# Fitting a nanobody to the ribosome maturation factor RimM

This site on actinomycete RimM posed a mixed chemical problem. Leucine, isoleucine, valine and proline offered greasy surfaces across its strands and loops, but among them lay a serine, acidic side chains and backbone groups. A binder had to cover the nonpolar parts without leaving polar atoms stranded. All structures and binding outcomes described here were computed, not measured in a laboratory.

Target sequence: MFIVDTADLPTIDDPDEFYDHELEGMRVITVDGTAVGVVREVLHTAAGELLSVKADPDGREVLVPFVSAIVTSVSRETSTVCIDPPDGLLNLDQV

Starting nanobody: EVQLVESGGGVVQPGGSLRLSCVASRIFGRDDYMAWYRQTPGNQRDWLATIFYGGLTMYADSVKGRFTVSRDNAKNTVYLQMNSLRPEDTALYYCRDKYSSYWGQGTLVTVSS

Co-folded model of the target and the binder:
């Protein structure tokens, strides 16, 4: 891994295209301001990308599909992913 | 406004199968999803399953492995295949998309021995 001036990094032309390392560590909040957790990992599946989120406060894994139906914004400036979660998304850790 | 019509409910013995349909009045967009819910008298509606335009699916633990959601985009239809039905699956079943602000009439599933 090397460190370069940000001016030398490739610019992402599509606002919905993010490198995994950019998403890892971002805080996840809902559109109503509820804290969810922190992105630990981006999982790449045949159906698309999932954010593996370590949820507050219990540290359970929440899998968030990285799709525009759920993710309303991603801010590099604040390191925040904002989601509008469908029913069931945040409660799928039951036993 | 989008109208959603549920159908396919009926009476079935425990262990049996049913396939529910949800027909929408307009084409689903890439930013949309369809979800199935059920409700028994006196209780809140429970979320069961969701399917996204691209085919990604999510299930509640209570139905995972028994229910399968699928989508036919050409027909604006989402299906809920219900297998290994139990008496506790008896409920009124509903579908909604992301944007719908209303509930339809639902379709009744009765599982009785």

Residues are numbered sequentially along each chain, without an antibody numbering scheme. Each candidate carried replacements in the nanobody and was compared with the baseline, the best design up to that point.

## 1. Asp31Thr

In CDR1, Asp31 formed a hydrogen bond with the target's Ser68. With threonine there, the candidate was predicted to bind worse. No reliable pose emerged, so the cause was uncertain, although threonine's hydroxyl may have been a poor substitute for the carboxylate.

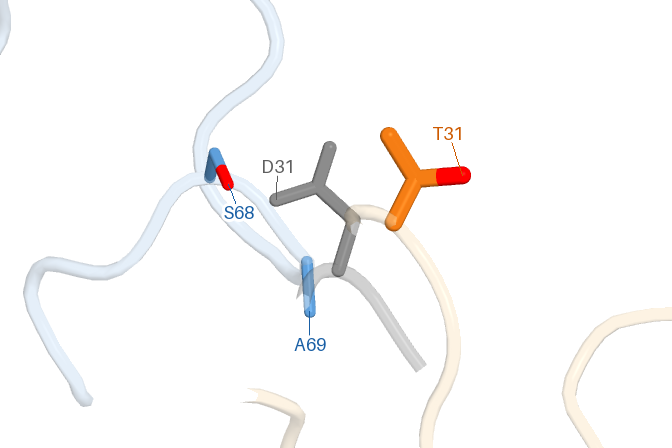
Asp31Thr beside Ser68 and Ala69, with the old side chain gray, the new one orange and target residues blue. In every panel, a dashed line is a polar contact in that particular model; the discussion ignores those that don't recur across predictions.

## 2. Asp31Lys, Leu56Lys, Tyr59Phe and Lys98Thr

On the target, Asp31 bonded to Ser68, Leu56 rested against Ala47, Leu50 and Pro65, Tyr59 grazed Leu92, and Lys98 hydrogen-bonded to the Ala69 backbone. The combination underperformed in silico and could not be placed with confidence. It altered both hydrogen-bonding side chains and brought charge to a greasy patch, but no single replacement could be blamed.

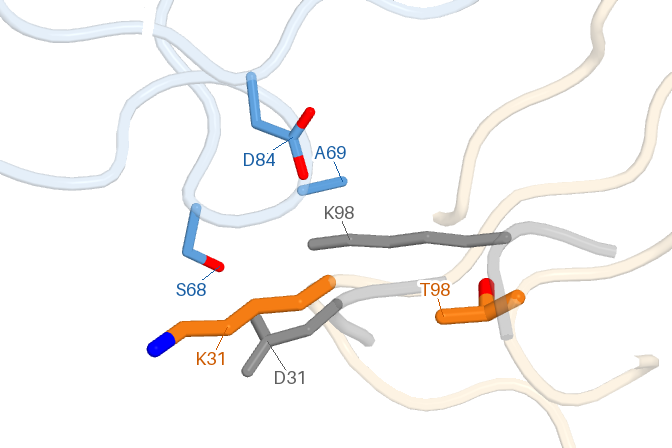
Asp31Lys and Lys98Thr overlaid on the baseline pose near target Ser68, Ala69 and Asp84.

## 3. Tyr33Val

The ring of Tyr33, in CDR1, lay against the target's Pro86. Valine came out behind in the prediction, with no dependable pose. Aromatic rings stack well on proline, and the small side chain probably could not cover it.

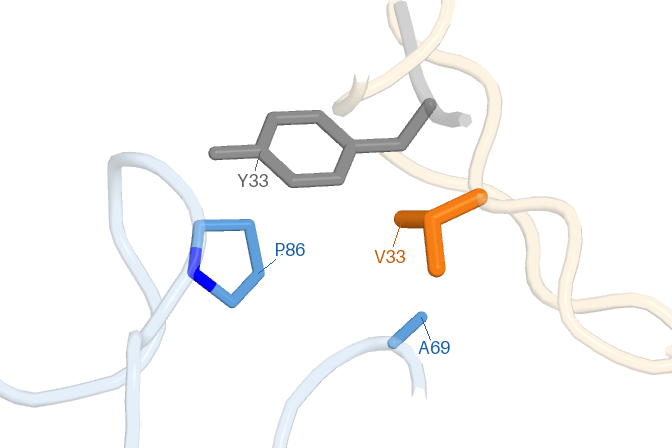
Tyr33Val with target Ala69 and Pro86.

## 4. Leu56Ile

Leu56, in CDR2, covered the target's Ala47, Leu50 and Pro65. The modelled interface improved with isoleucine, and this candidate became the baseline. Ile56 kept those partners and added Gly48. Branching closer to the backbone apparently fitted the patch better while preserving its nonpolar character.

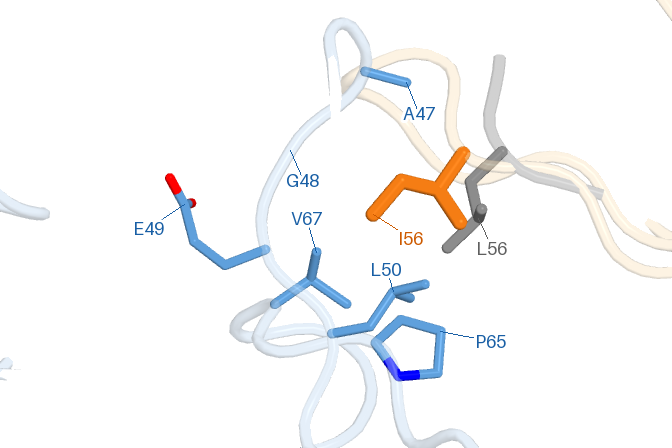
Leu56Ile among target Ala47, Gly48, Glu49, Leu50, Pro65 and Val67.

## 5. Gly55Trp

Neighbouring Gly55 only brushed the target's Ala47. The tryptophan candidate was expected to be a much weaker binder, and its position on the target was unresolved. Glycine permits backbone angles that other residues resist, so the large side chain may have strained CDR2.

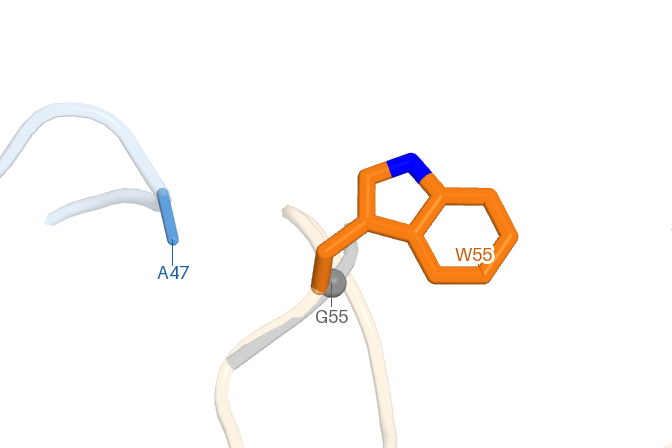
Gly55Trp overlaid on the baseline pose beside target Ala47.

## 6. Asp32Asn

Asp32, in CDR1, made only glancing contact with the target's Ala69. Asparagine outperformed it in silico and was carried forward. Asn32 touched Ala69 just as lightly, so its contacts did not explain the gain. Removing a negative charge near an acidic target may have helped.

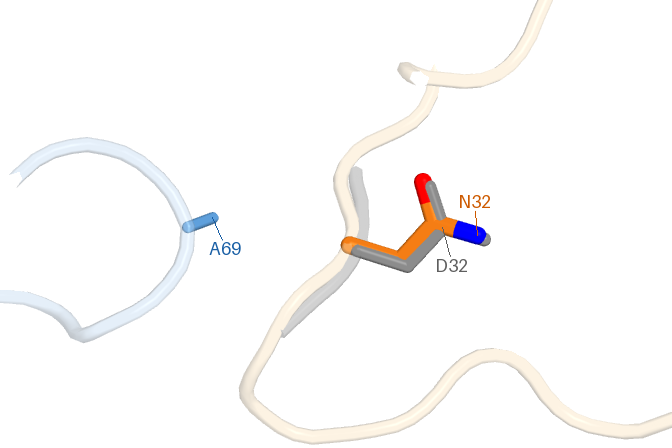
Asp32Asn beside target Ala69.

## 7. Arg30Ala

Arg30 used its backbone to hydrogen-bond with the target's Ser68. With alanine, the modelled interface deteriorated. That bond survived, but the pose shifted. Tyr33, Trp47 and Phe52 gained packing on the target's Ile70, Leu89 and Ala69, respectively. Meanwhile, Tyr37 lost its hydrogen bond to target Asp87, Phe52 left Pro86, and Lys98 lost a salt bridge to Asp84. These distant losses seemingly outweighed the gains.

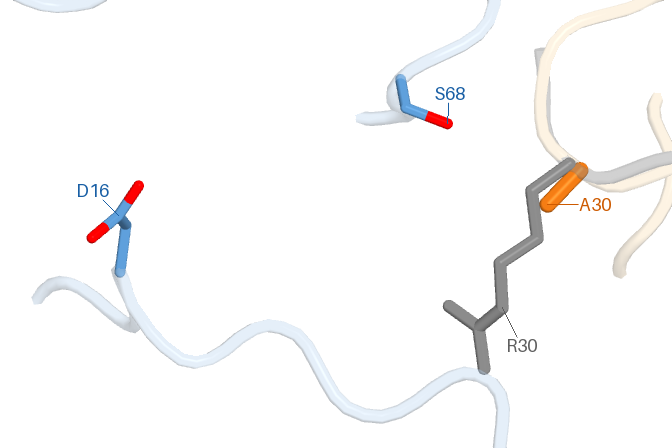
Arg30Ala with target Asp16 and Ser68.

## 8. Phe52Gln

Phe52, in CDR2, nestled among the target's Pro65, Val67, Ile70 and Pro86. Glutamine was predicted to bind far worse and yielded no trustworthy pose. A flexible polar amide was presumably unable to replace a flat ring in this hydrophobic cluster.

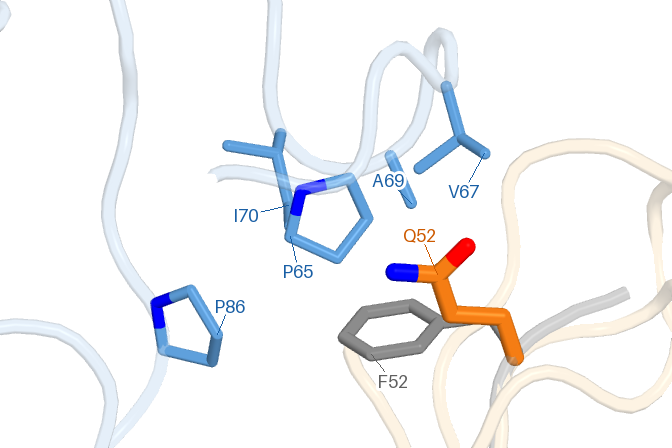
Phe52Gln overlaid on the baseline pose among target Pro65, Val67, Ala69, Ile70 and Pro86.

## 9. Gly55Trp with Asn32 present

Gly55 still skimmed the target's Ala47 when tryptophan was tried on the updated baseline. The candidate came out behind in the prediction, though less severely than before. This time Trp55 settled against Ala47, but the added contact may not have repaid the cost of giving up glycine.

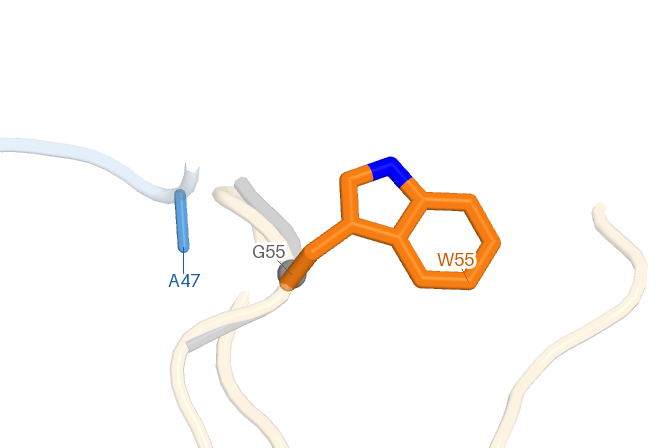
Gly55Trp next to target Ala47.

## 10. Gly54Arg

Gly54, also in CDR2, had only marginal contact with the target's Ala47. Arginine was expected to make a weaker binder. It grazed target Phe2, Ala47, Gly48 and Val67, while Ile56 lost its packing on Gly48. The long side chain appeared to disturb a neighbour without finding a firm partner.

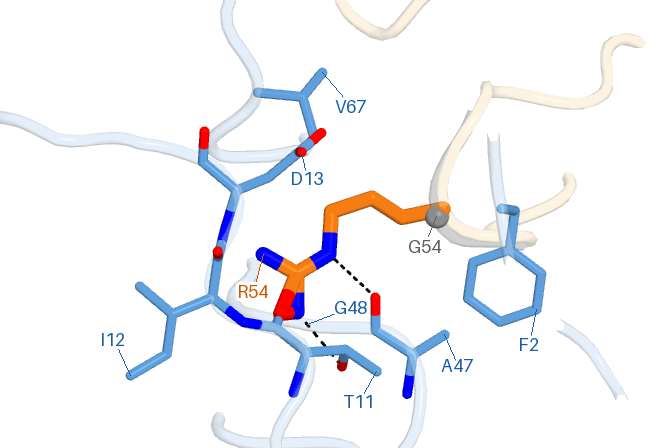
Gly54Arg, with the old binder overlaid on the new pose, near target Phe2, Ala47, Gly48 and Val67.

## 11. Asp31Leu

In this baseline, Asp31 only lightly touched the target's Ser68 and Ala69. Leucine underperformed by a wide margin in silico, leaving the pose uncertain. Such faint contacts did not account for the drop, though the position may have needed a polar side chain.

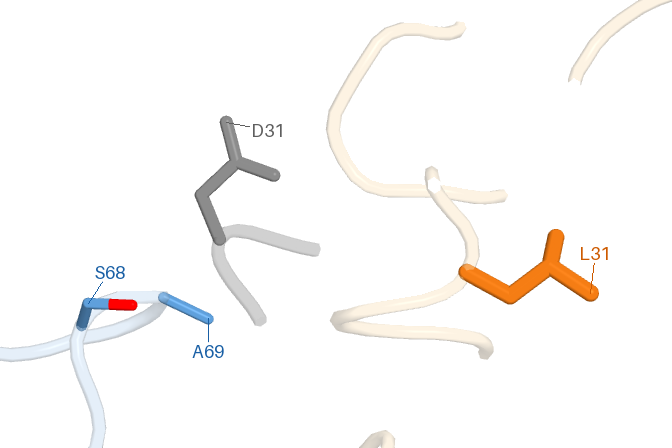
Asp31Leu overlaid on the baseline pose near target Ser68 and Ala69.

## 12. Phe52Glu, Gly54Ile, Gly55Trp and Lys98Met

Phe52 occupied the target's hydrophobic cluster, and both glycines bordered its Ala47. Lys98, in CDR3, bonded to the target's Ala69 backbone and paired with Asp84. The candidate was predicted to bind far worse, without a credible pose. Burying a charge, crowding the loop and removing lysine's amino group could each have contributed.

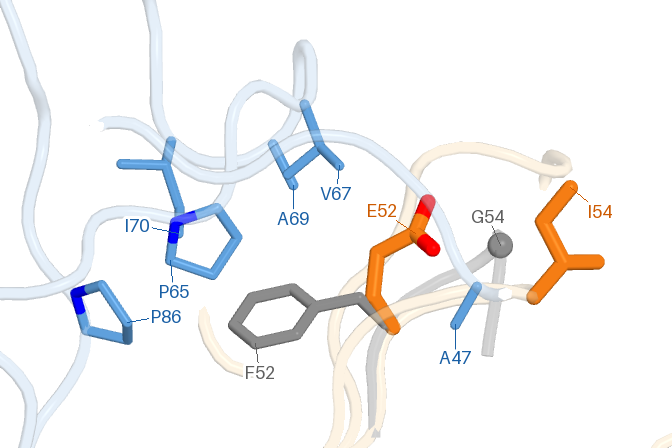
Phe52Glu and Gly54Ile overlaid on the baseline pose near target Ala47, Pro65, Val67, Ile70 and Pro86.

## 13. Asp31Glu

Asp31 sat loosely beside the target's Ser68 and Ala69. Glutamate came out about level in the prediction, and the baseline stayed. Glu31 made the same light contacts. Set against threonine and leucine, this suggested that the carboxylate mattered more than its exact reach.

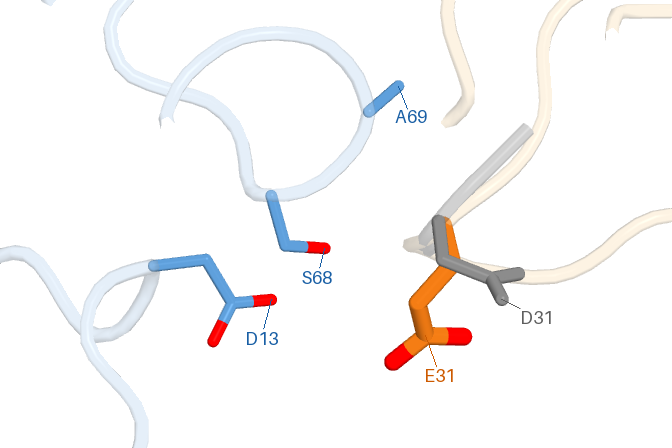
Asp31Glu with target Asp13, Ser68 and Ala69.

## 14. Arg30Leu, Tyr33Phe, Phe52Tyr and Lys98Asn

Arg30 and Lys98 bonded to the target's Ser68 and Ala69, with Lys98 also reaching Asp84. Tyr33 lay on target Pro86, and Phe52 filled the adjoining cluster. The modelled interface deteriorated sharply, and no convincing pose remained. Both rings stayed aromatic, but a hydroxyl in the cluster or the loss of two positive charges may have been costly.

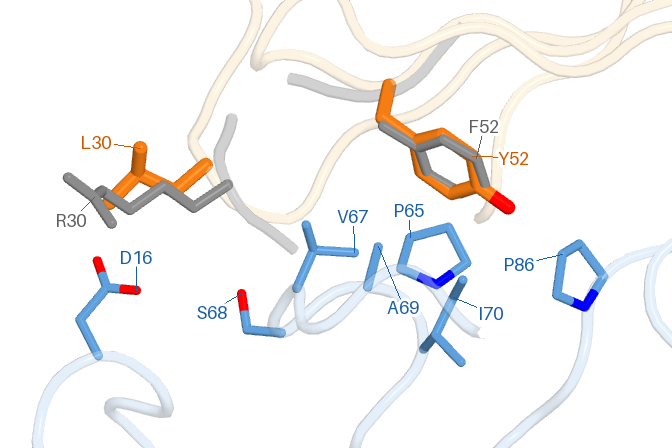
Phe52Tyr and Arg30Leu overlaid on the baseline pose near target Asp16, Pro65, Val67, Ser68, Ile70 and Pro86.

## 15. Asp31Gly, Phe52Ser, Gly54Leu and Ile56Val

Asp31 and Gly54 skirted the target at Ser68 and Ala47, respectively, while Phe52 and Ile56 covered the nonpolar surface around its Pro65. This candidate was expected to be a far weaker binder and had no secure pose. Shrinking both packing residues plausibly left gaps, though the effects were not separated.

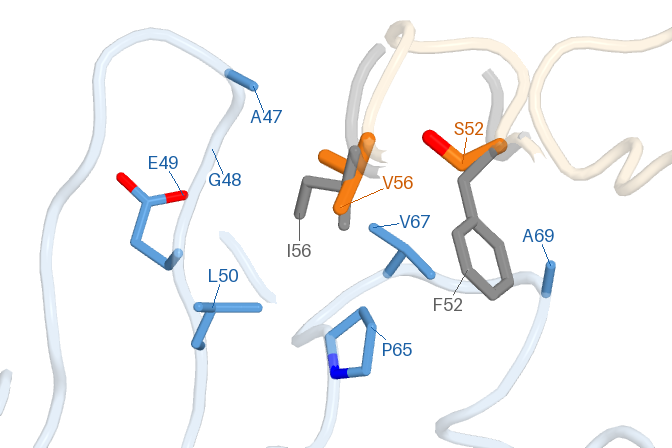
Ile56Val and Phe52Ser overlaid on the baseline pose near target Ala47, Gly48, Leu50, Pro65 and Val67.

## 16. Gly29Asp, Arg30Ala, Tyr33Trp and Tyr53His

Gly29 and Tyr53 had no stable target contact. Arg30's backbone bonded to the target's Ser68, and Tyr33 rested on its Pro86. The combination came out ahead in the prediction, and all four replacements entered the baseline.

Trp33 spanned target Ala69 and Pro86, Ala30 kept the backbone bond, and Asp29 and His53 still lacked steady partners. Tyr37 switched its hydrogen bond to the backbone of target Asp87. Trp47 exchanged Asp87 for Leu89, and Thr50 gained packing on Pro86 as Phe52 lost it. The larger ring at position 33 was a plausible contributor but was never tested alone. Arg30Ala had been unfavorable by itself, so its effect may have depended on context.

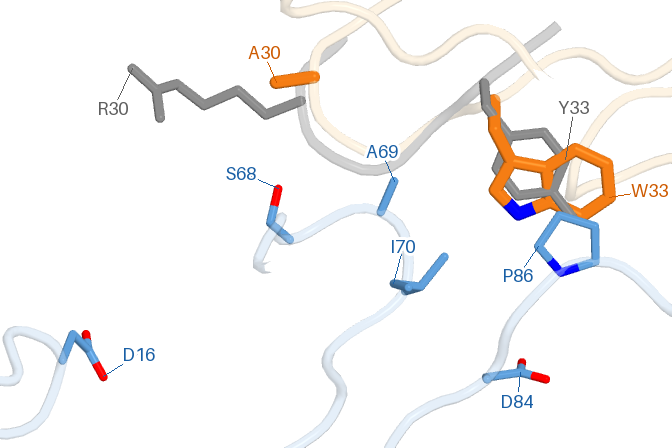
Tyr33Trp and Arg30Ala with target Asp16, Ser68, Ala69, Ile70, Asp84 and Pro86.

## 17. Asp31Leu with Trp33 present

Asp31 was once more hydrogen-bonded to the target's Ser68. Leucine was predicted to bind much worse. Leu31 merely brushed Ser68 and Ala69, and Thr50 lost its contact with target Pro86. Leucine's side chain cannot hydrogen-bond, although its earlier poor showing suggested that more than this one bond was involved.

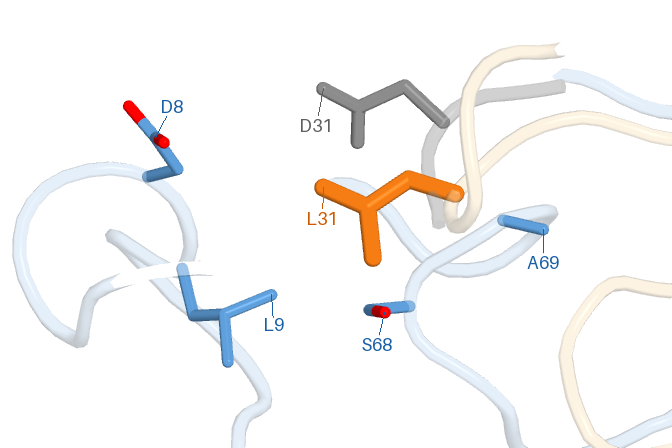
Asp31Leu, with the old binder overlaid on the new pose, near target Asp8, Leu9, Ser68 and Ala69.

## 18. Thr50Gly, Gly54Tyr, Gly55Leu and Ile56Arg

Thr50 pressed against the target's Pro86 and Leu89, the glycines flanked its Ala47, and Ile56 covered the patch around its Leu50. The candidate fell far behind in the prediction and could not be reliably positioned. Lost packing, a bulkier loop and charge on a nonpolar surface were all possible causes.

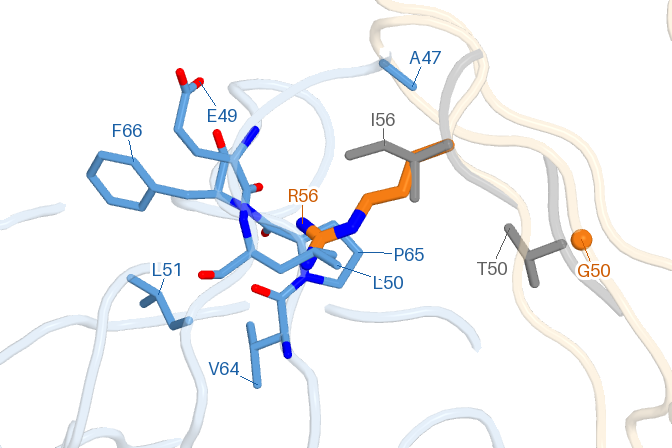
Ile56Arg and Thr50Gly overlaid on the baseline pose near target Ala47, Glu49, Leu50 and Pro65.

## What the predictions favored

Candidate 16 was the best overall, carrying Gly29Asp, Arg30Ala, Asp32Asn, Tyr33Trp, Tyr53His and Leu56Ile. It was predicted to bind far better than the starting nanobody, with moderate confidence in its interface.

Final nanobody: EVQLVESGGGVVQPGGSLRLSCVASRIFDADNWMAWYRQTPGNQRDWLATIFHGGITMYADSVKGRFTVSRDNAKNTVYLQMNSLRPEDTALYYCRDKYSSYWGQGTLVTVSS

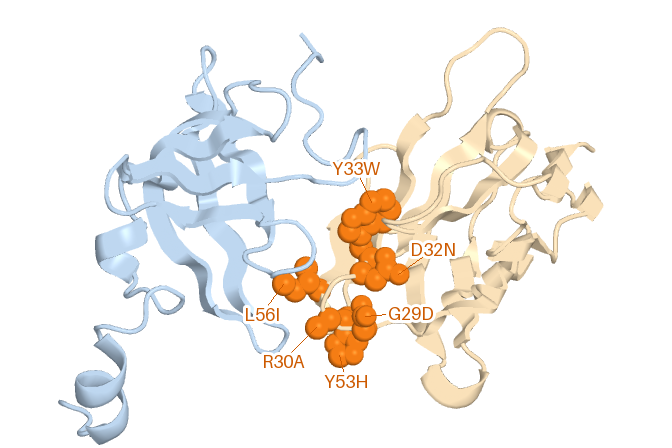
The final complex, with the target pale blue, the binder pale orange and the changed side chains as orange spheres.

The predictions favored a nonpolar core: phenylalanine at binder position 52 against the target's Pro65, Val67 and Ile70, isoleucine at 56 against Ala47, Gly48, Leu50 and Pro65, and a large aromatic at 33 over Pro86. The binder's Trp47, Thr50 and Met58 extended this cover to target Leu89, though none was varied alone.

Around that core, the favored design hydrogen-bonded to target Ser68 through Asp31 and the backbone of residue 30, and to the target's Ala69 and Asp87 backbones through Lys98 and Tyr37. The models preferred an acidic side chain at binder position 31 and neutral asparagine over aspartate at 32. They argued against shrinking the ring at 33, putting polar groups into the hydrophobic core, or replacing the glycines at 54 and 55 with bulky residues.